# Nanobody design against a Methanomicrobiales HEAT repeat domain-containing protein

Target sequence: MAYKWKNRTEVDEAVVVVMNSLDQGPDLSPWLVRTIKAAIADSDPEMGAYFHEEIKKHAPDAVRWFIK

Starting nanobody, numbered sequentially along the chain: QVQLVESGGGSVQAGGSLRLSCAASGNISNIAIMGWFRQGPGKEREGVASIWVRSGNTYYTDSVKGRFTISQDNAKNTIYLQMNSLKPEDTAMYFCAGFDTSARSGDPDTGFHYWGRGTQVTVSS

Modelled complex:
């Protein structure tokens, strides 16, 4: 079983987790970054694109970890 | 106000199996992720496996893929770690942890907010 997003609701939850982590401090934990990158890699491209758009909108300080 | 209690640790020969349990109690409605972390002798703590409570999605570190399975029983507010084909390098203190999206300060390394006291797993050759 791989971590991949089946729908937008799962992506929304991941974005909330990223937002909470940024509220704790300026850097995301390596564990969280690896987990989300694995989900992006394993998910349909449309879910990854949605994640990128939601991160830009709601968690811009996280862009540097996920968007090249 | 959240308690995590691990059980199921012990000593086993290489190739053996163990099943860890972590029971959660208290105000757990905003826990998004439950996970297992481990710290071996002289090593940094590392993530082993995690489960996203609502979706059931799981993540594993590479060294345990195919050997370990994380699962949950929502009726009991419990997660499990089934550990098969155990190796001496799996020897560690295993910690259950929870990530609460409504909480603020978590662990500086991981961001997880709630931690159990840990259960020892020892694998001998």
């Amino acid at each position: 079983m791989a971590y991949k997003w089946k729908n937008r609701t799962e992506v929304d939850e991941a974005v909330v987790v990223v937002m909470n982590s940024l509220d704790q401090g300026p850097d995301l934990s390596p564990w969280l970054v690896r987990t989300i990158k694995a989900a992006i890699a394993d998910s349909d491209p449309e879910m990854g694109a949605y994640f990128h758009e939601e991160i830009k909108k709601h968690a811009p300080d996280a862009v540097r970890w996920f968007i090249k | 106000q959240v308690q995590l209690v691990e059980s199921g640790g012990g000593s086993v020969q290489a190739g053996g199996s163990l099943r860890l349990s972590c029971a959660a109690s208290g105000n757990i409605s905003n826990i998004a992720i439950m996970g297992w972390f481990r710290q071996g002798p002289g090593k940094e703590r590392e993530g082993v496996a995690s489960i996203w409570v609502r979706s059931g999605n799981t993540y594993y570190t590479d060294s345990v893929k195919g050997r370990f399975t994380i699962s949950q029983d929502n009726a009991k507010n419990t997660i499990y770690l089934q550990m098969n084909s155990l190796k001496p390098e799996d020897t560690a203190m295993y910690f259950c942890a929870g990530f609460d999206t409504s909480a603020r300060s978590g662990d500086p390394d991981t961001g997880f907010h709630y931690w159990g006291r840990g259960t020892q797993v020892t694998v001998s050759s």

All structures and binding changes here were computed predictions, not measurements.

## Contacts across the three CDRs

Y59R with S105N left predicted binding about the same. In CDR2, Tyr59 had rested against target Thr35 and Ala38, whereas arginine lay against target Tyr3. Asn105 in CDR3 lost serine's faint touch on target Gln24. Gains and losses elsewhere may have cancelled, and the starting design was kept.

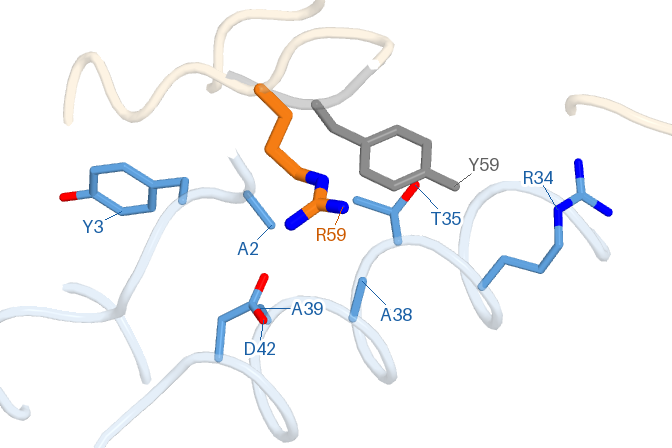
Y59R near target Tyr3, Thr35 and Ala38, with the old side chain gray, the new one orange and target residues blue. Here and below, any dashes link polar atoms that lie close in one sampled model; a bond that most other predictions lack is treated as absent in the text.

The predicted effect of I33F, S55D and T110R was strongly negative. No reliable complex emerged, so only the old contacts were known: Ile33 in CDR1 with target Val17 and Trp31, Ser55 with target Glu10, and the Thr110 backbone with target Ser29. Aspartate beside Glu10 could have brought charge repulsion.

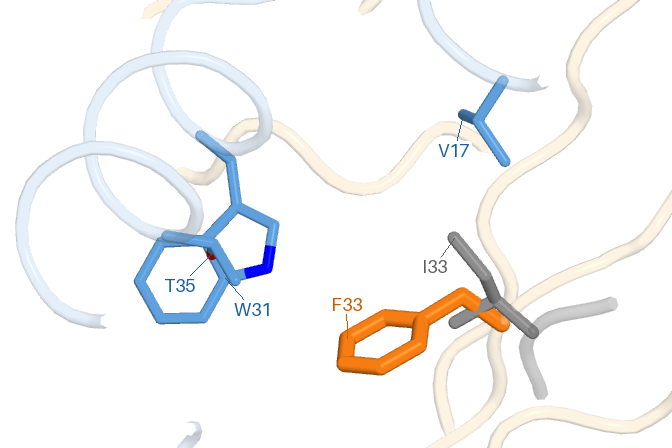
I33F beside target Val17, Trp31 and Thr35.

The A32P, T58K, D100E mutant was predicted to bind far less tightly than the best design so far, and could not be placed with confidence. The binder's Ala32 and Asp100 had only grazed the target, while Thr58 had hydrogen-bonded to target Tyr3, backbone to backbone. These contacts did not explain the drop.

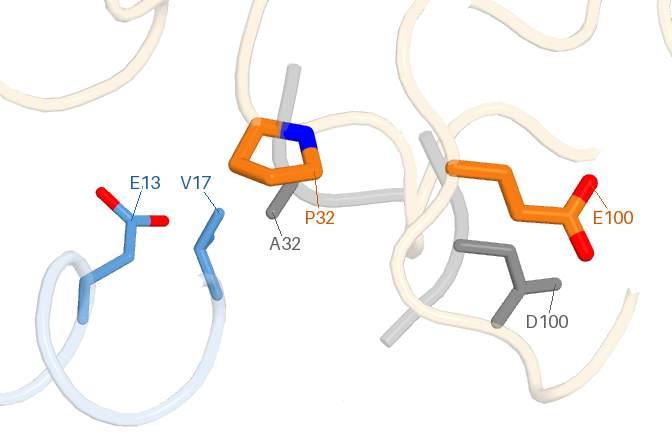
A32P and D100E with target Glu13 and Val17.

Taken together, R54S, Y59F and G111L were expected to weaken binding greatly, and the binding mode was uncertain. Arg54 had brushed target Glu13, Tyr59 had covered target Thr35 and Ala38, and the Gly111 backbone had bonded to target Gln24. No single substitution could be blamed.

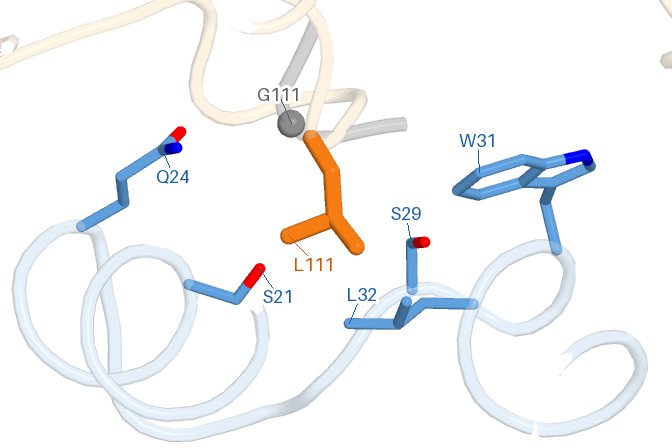
G111L laid onto the earlier design's pose, near target Gln24, Ser29 and Leu32.

Our calculations indicated that F99V, R104N and G111W strongly disfavored complex formation, again without a dependable structure. Phe99 had lain against target Val17 and Asn20, a surface that the shorter valine would probably cover less well. Arg104 had made only glancing contacts, and tryptophan added much bulk at Gly111.

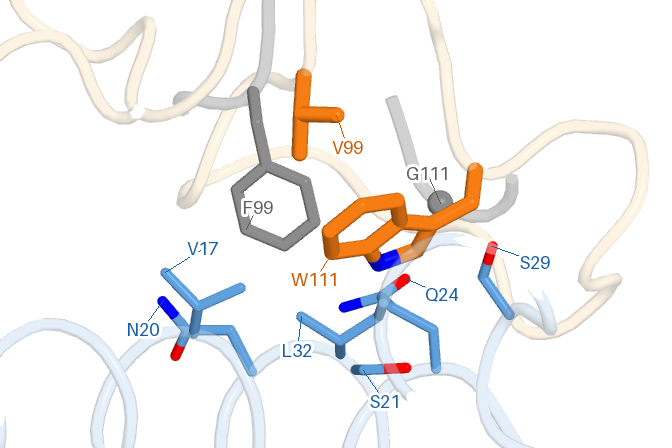
G111W and F99V near target Val17, Asn20, Gln24 and Leu32.

## CDR2 and the CDR3 stretch beside target Gln24

The binder bearing N57S and S105Y was predicted to engage the target more tightly than the best design so far. Asn57 had hydrogen-bonded to target Lys4, Lys6 and Glu10. Serine gave up those bonds, and Tyr105 merely skimmed target Gln24.

The benefit seemed to arise nearby. The binder's Trp52 left target Tyr3 and Glu13 for Thr35 and Ile36, and its Ser50 gained a hydrogen bond to Thr35. A smaller residue at 57 may have let CDR2 settle against that helix. Both substitutions were carried forward.

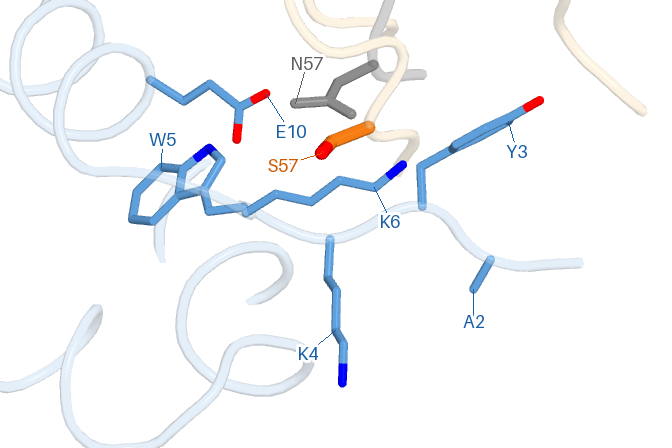
N57S near target Tyr3, Lys4, Lys6 and Glu10.

Y105W with G106Y impaired modelled binding. Trp105 touched target Gln24 as lightly as tyrosine had. Tyr106 leaned on Gln24 but lacked glycine's backbone hydrogen bond to it, and the binder's Thr101 lost target Val17. The added ring contact apparently did not repay these losses.

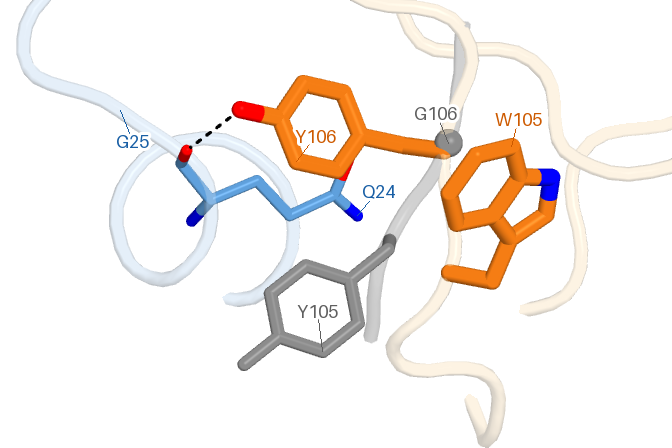
G106Y and Y105W beside target Gln24 and Gly25.

The computed effect of S55Y, T101V and T110L was sharply negative. Tyr55 reached target Glu10 and Glu13, Val101 kept target Val16 but lost Val17, and Leu110 retained the backbone bond to target Ser29. The binder's Ser50 and Trp52 lost their links to target Thr35 and Ile36, respectively, suggesting that CDR2 had been unseated.

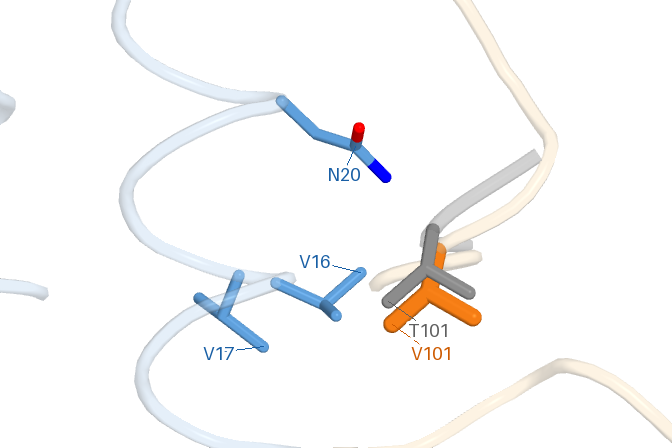
T101V near target Val16, Val17 and Asn20.

The S55M, Y59M mutant was predicted to bind more tightly than the best design so far. Ser55 had scarcely reached the target, whereas methionine lay against target Trp5 and Glu10. Met59 preserved tyrosine's contacts with target Trp31, Arg34, Thr35 and Ala38. Flexible, nonpolar side chains probably filled these spaces without displacing the loop. Both were carried forward.

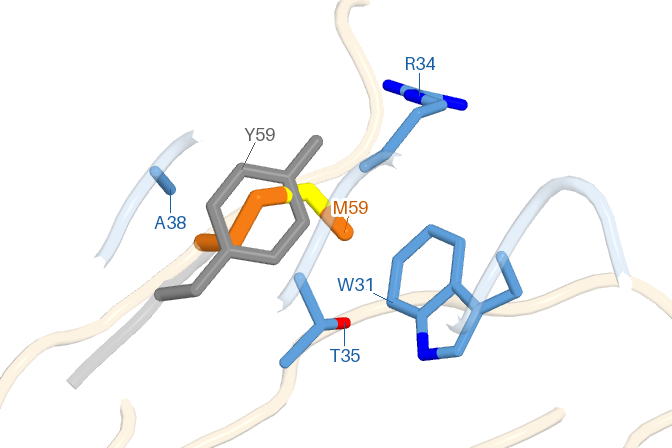
Y59M against target Trp31, Arg34, Thr35 and Ala38.

## CDR3 around target Val17 and Asn20

Combined, F99Y, T110P and G111M were expected to bind much less well than the best design so far. Phe99 had contacted target Val17, Asn20 and Leu32. Tyrosine kept Val17 and added hydrogen bonds there and at target Ser21, while Met111 reached target Ser29 and Leu32.

However, Pro110 lost the backbone bond to Ser29, and the binder's Ala103, Gly106 and His113 lost bonds to target Asn20 or Gln24. Proline, which restricts the backbone and has no amide hydrogen, may have helped disrupt this network.

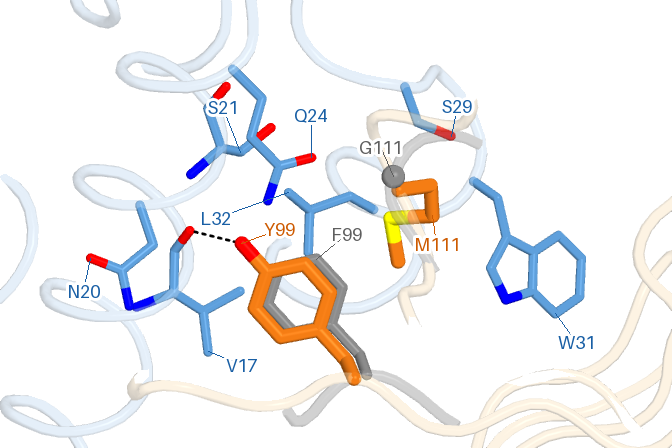
F99Y and G111M near target Val17, Ser21, Ser29 and Leu32.

Our calculations indicated that F99L with T101R heavily disfavored the complex. Leu99 held target Val17 but no longer Asn20 or Leu32. Arg101 traded threonine's contacts with target Val16 and Val17 for a salt bridge to target Glu13. The new charge pair evidently could not offset the thinner nonpolar contact and lost CDR3 backbone bonds.

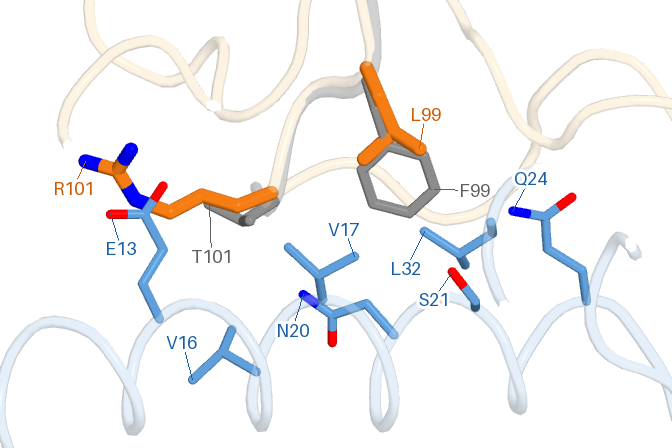
T101R and F99L near target Glu13, Val17, Asn20 and Leu32.

## CDR2 around the binder's Trp52

The binder bearing M55F and G56Q engaged the target far less tightly in the model, and its pose shifted. Phe55 left target Trp5 and lay along Thr9, Glu10 and Glu13, while Gln56 found no lasting partner. The binder's Ser50 lost its bond to target Thr35, as it had alongside Tyr55, so a rigid ring at 55 may fit poorly.

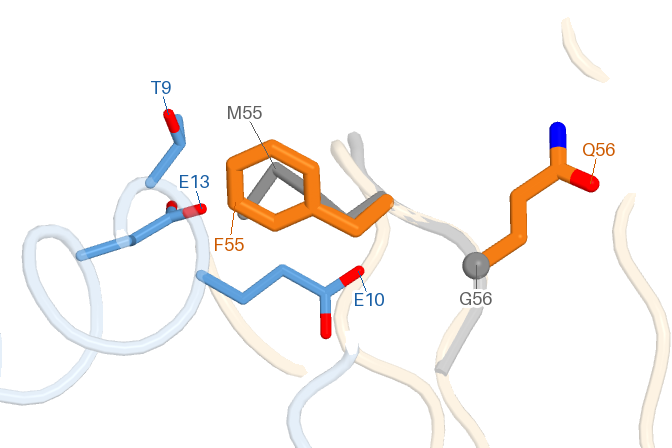
M55F and G56Q near target Thr9, Glu10 and Glu13, with the old binder laid onto the new pose.

W52V, S57Y and F99W severely impaired predicted binding and gave no trustworthy pose. Trp52 had been nestled among target Trp5, Ala14, Val17, Thr35, Ile36 and Ala39, bonding to the Thr35 backbone. Valine could neither fill that space nor donate that bond. The mutant also removed Ser57, by then hydrogen-bonded to target Trp5 and Asp42, and enlarged the ring at 99.

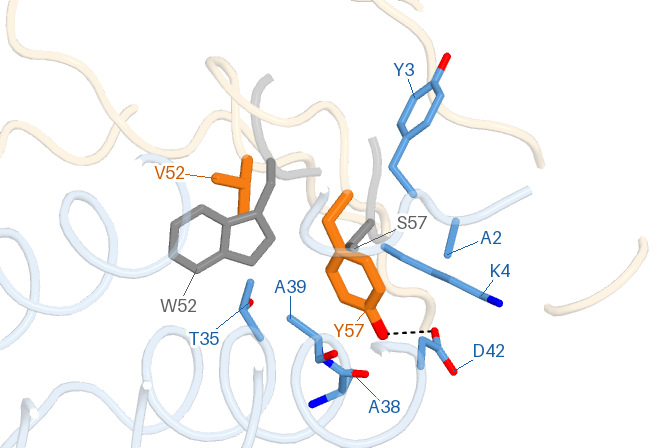
S57Y and W52V near target Tyr3, Thr35, Ala39 and Asp42.

The predicted effect of W52L with Y105Q was strongly negative, with no well-defined complex. Tyr105 had rested on target Gln24 alone, so losing the widely connected Trp52 was the likelier cause. Leucine is hydrophobic but lacks tryptophan's broad ring and hydrogen-bond donor.

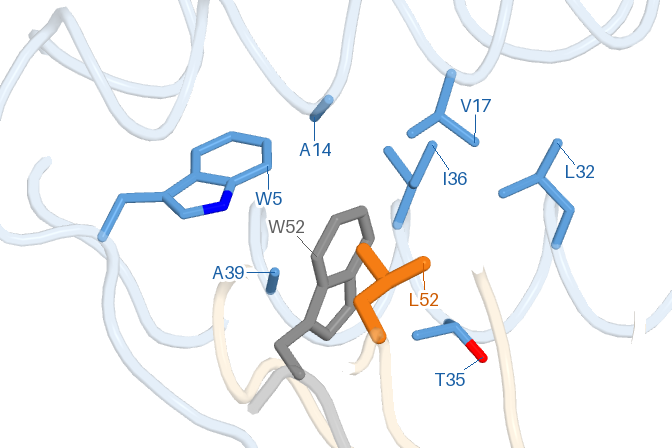
W52L among target Trp5, Ala14, Val17, Thr35 and Ile36.

## CDR3 and its partners in CDR1 and CDR2

The T101R, G111F mutant was predicted to bind about as tightly as the best design so far, and was not adopted. Arg101 again paired with target Glu13. Phe111 kept glycine's backbone bond to target Gln24 and spread over Ser21, Leu28, Ser29 and Leu32. Lost contacts from the binder's Ile33 and His113 may have offset this. Neither arginine at 101 nor bulk at 111 was therefore always costly.

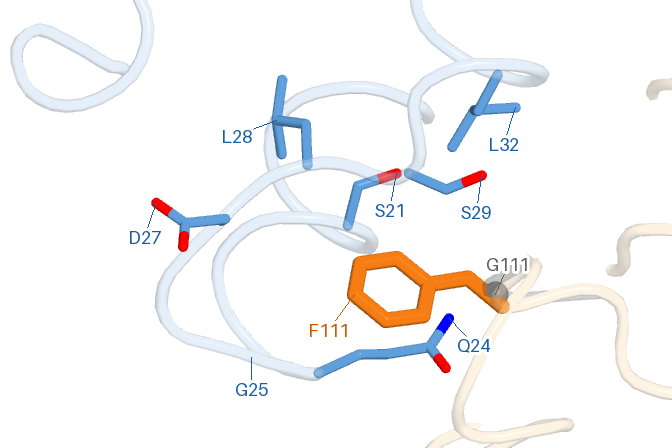
G111F among target Ser21, Gln24, Leu28, Ser29 and Leu32.

As a pair, I33T and F99P were expected to bind far more weakly than the best design so far, and their placement was unresolved. Both Ile33 and Phe99 had covered target Val17. Polar threonine and compact proline probably left that hydrophobic spot poorly buried.

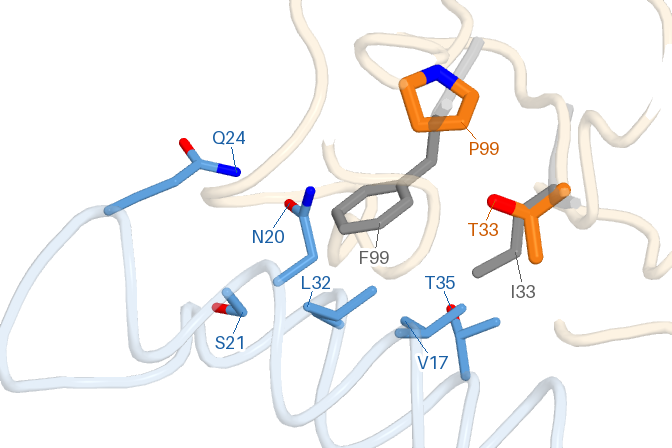
F99P and I33T laid onto the earlier design's pose, near target Val17, Leu32 and Thr35.

Our calculations indicated that S57Q with T110Y disfavored complex formation. Gln57 touched target Lys4 and Ala39 but lost serine's hydrogen bonds to Trp5 and Asp42, perhaps being too long for that site. Tyr110 exchanged the backbone bond to target Ser29 for contact with Trp31.

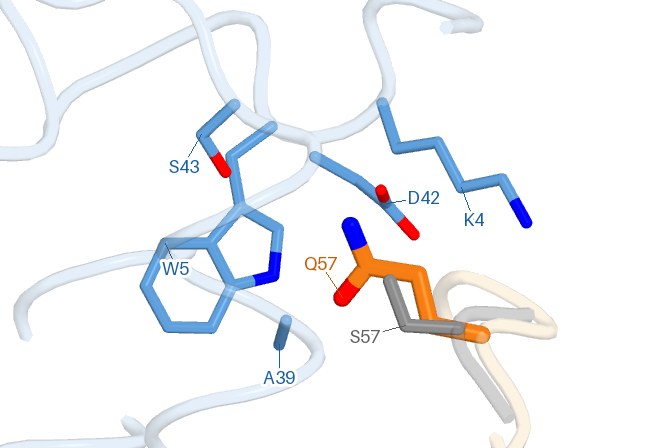
S57Q near target Lys4, Trp5, Ala39 and Asp42.

The binder bearing S57N and F99Y was predicted to engage the target less tightly than the best design so far. Restoring asparagine also forfeited the bonds to target Trp5 and Asp42. Tyr99 bonded to target Ser21 and the Val17 backbone, but the binder's Gly111 and His113 lost their hydrogen bonds. The extra hydroxyl may have disturbed its neighbors.

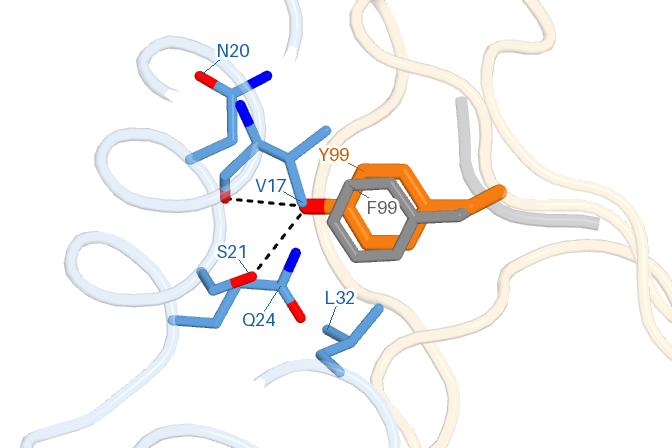
F99Y near target Val17, Asn20, Ser21 and Leu32.

R104T, Y105N and G106H improved modelled binding. Thr104, like arginine, hardly met the target. Asn105 replaced tyrosine's contact with target Gln24 by a backbone hydrogen bond. Unlike the earlier Tyr106, His106 kept its backbone bond to Gln24, while also resting against that residue and target Ser21.

The binder's Ala103 gained a bond to Gln24 as Gly111 lost one, and Phe99 reached Ser21. The loop seemed to wrap Gln24 more closely, though no one substitution could be credited. All three were kept.

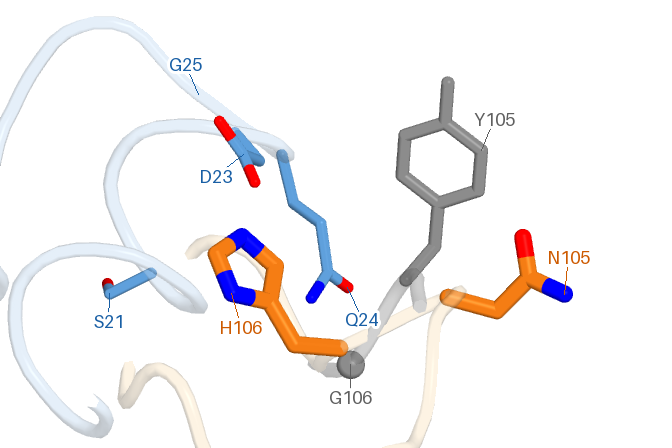
G106H and Y105N near target Ser21 and Gln24.

## What the target wants from a binder

That mutant was the best design overall. It differed from the start by S55M, N57S, Y59M, R104T, S105N and G106H, and was predicted to bind far better, with a confidently modelled interface.

Final sequence: QVQLVESGGGSVQAGGSLRLSCAASGNISNIAIMGWFRQGPGKEREGVASIWVRMGSTMYTDSVKGRFTISQDNAKNTIYLQMNSLKPEDTAMYFCAGFDTSATNHDPDTGFHYWGRGTQVTVSS

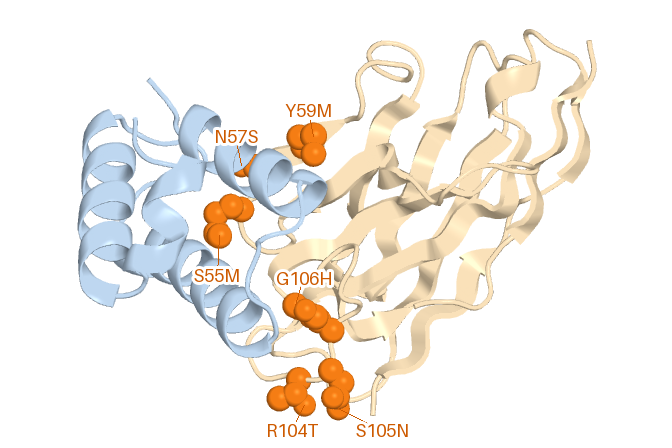
The whole final complex, with the target pale blue, the binder pale orange and side chains that differ from the start as orange spheres.

The predictions favored a hydrophobic core, with tryptophan at binder position 52 between the target's helices and Ile33 and Phe99 over target Val17. Around it, they favored flexible methionines at 55 and 59 and a small serine at 57 that could bond to target Trp5 and Asp42. Framework Phe37 and CDR3 Phe112 covered target Trp31.

In CDR3, the predictions favored backbone hydrogen bonds to target Asn20, Gln24 and Ser29, as made by Thr101, Ala103, Asn105, His106 and Thr110, with the histidine adding side-chain contact.

The changes to avoid were smaller residues at 52, aromatic rings or aspartate at 55, larger residues at 57, and replacement of Ile33, Phe99 or Thr110. Each appeared only in mutants with weaker predicted binding, though always alongside other substitutions. New salt bridges or ring contacts did not help when existing hydrogen bonds and nonpolar contacts were lost with them.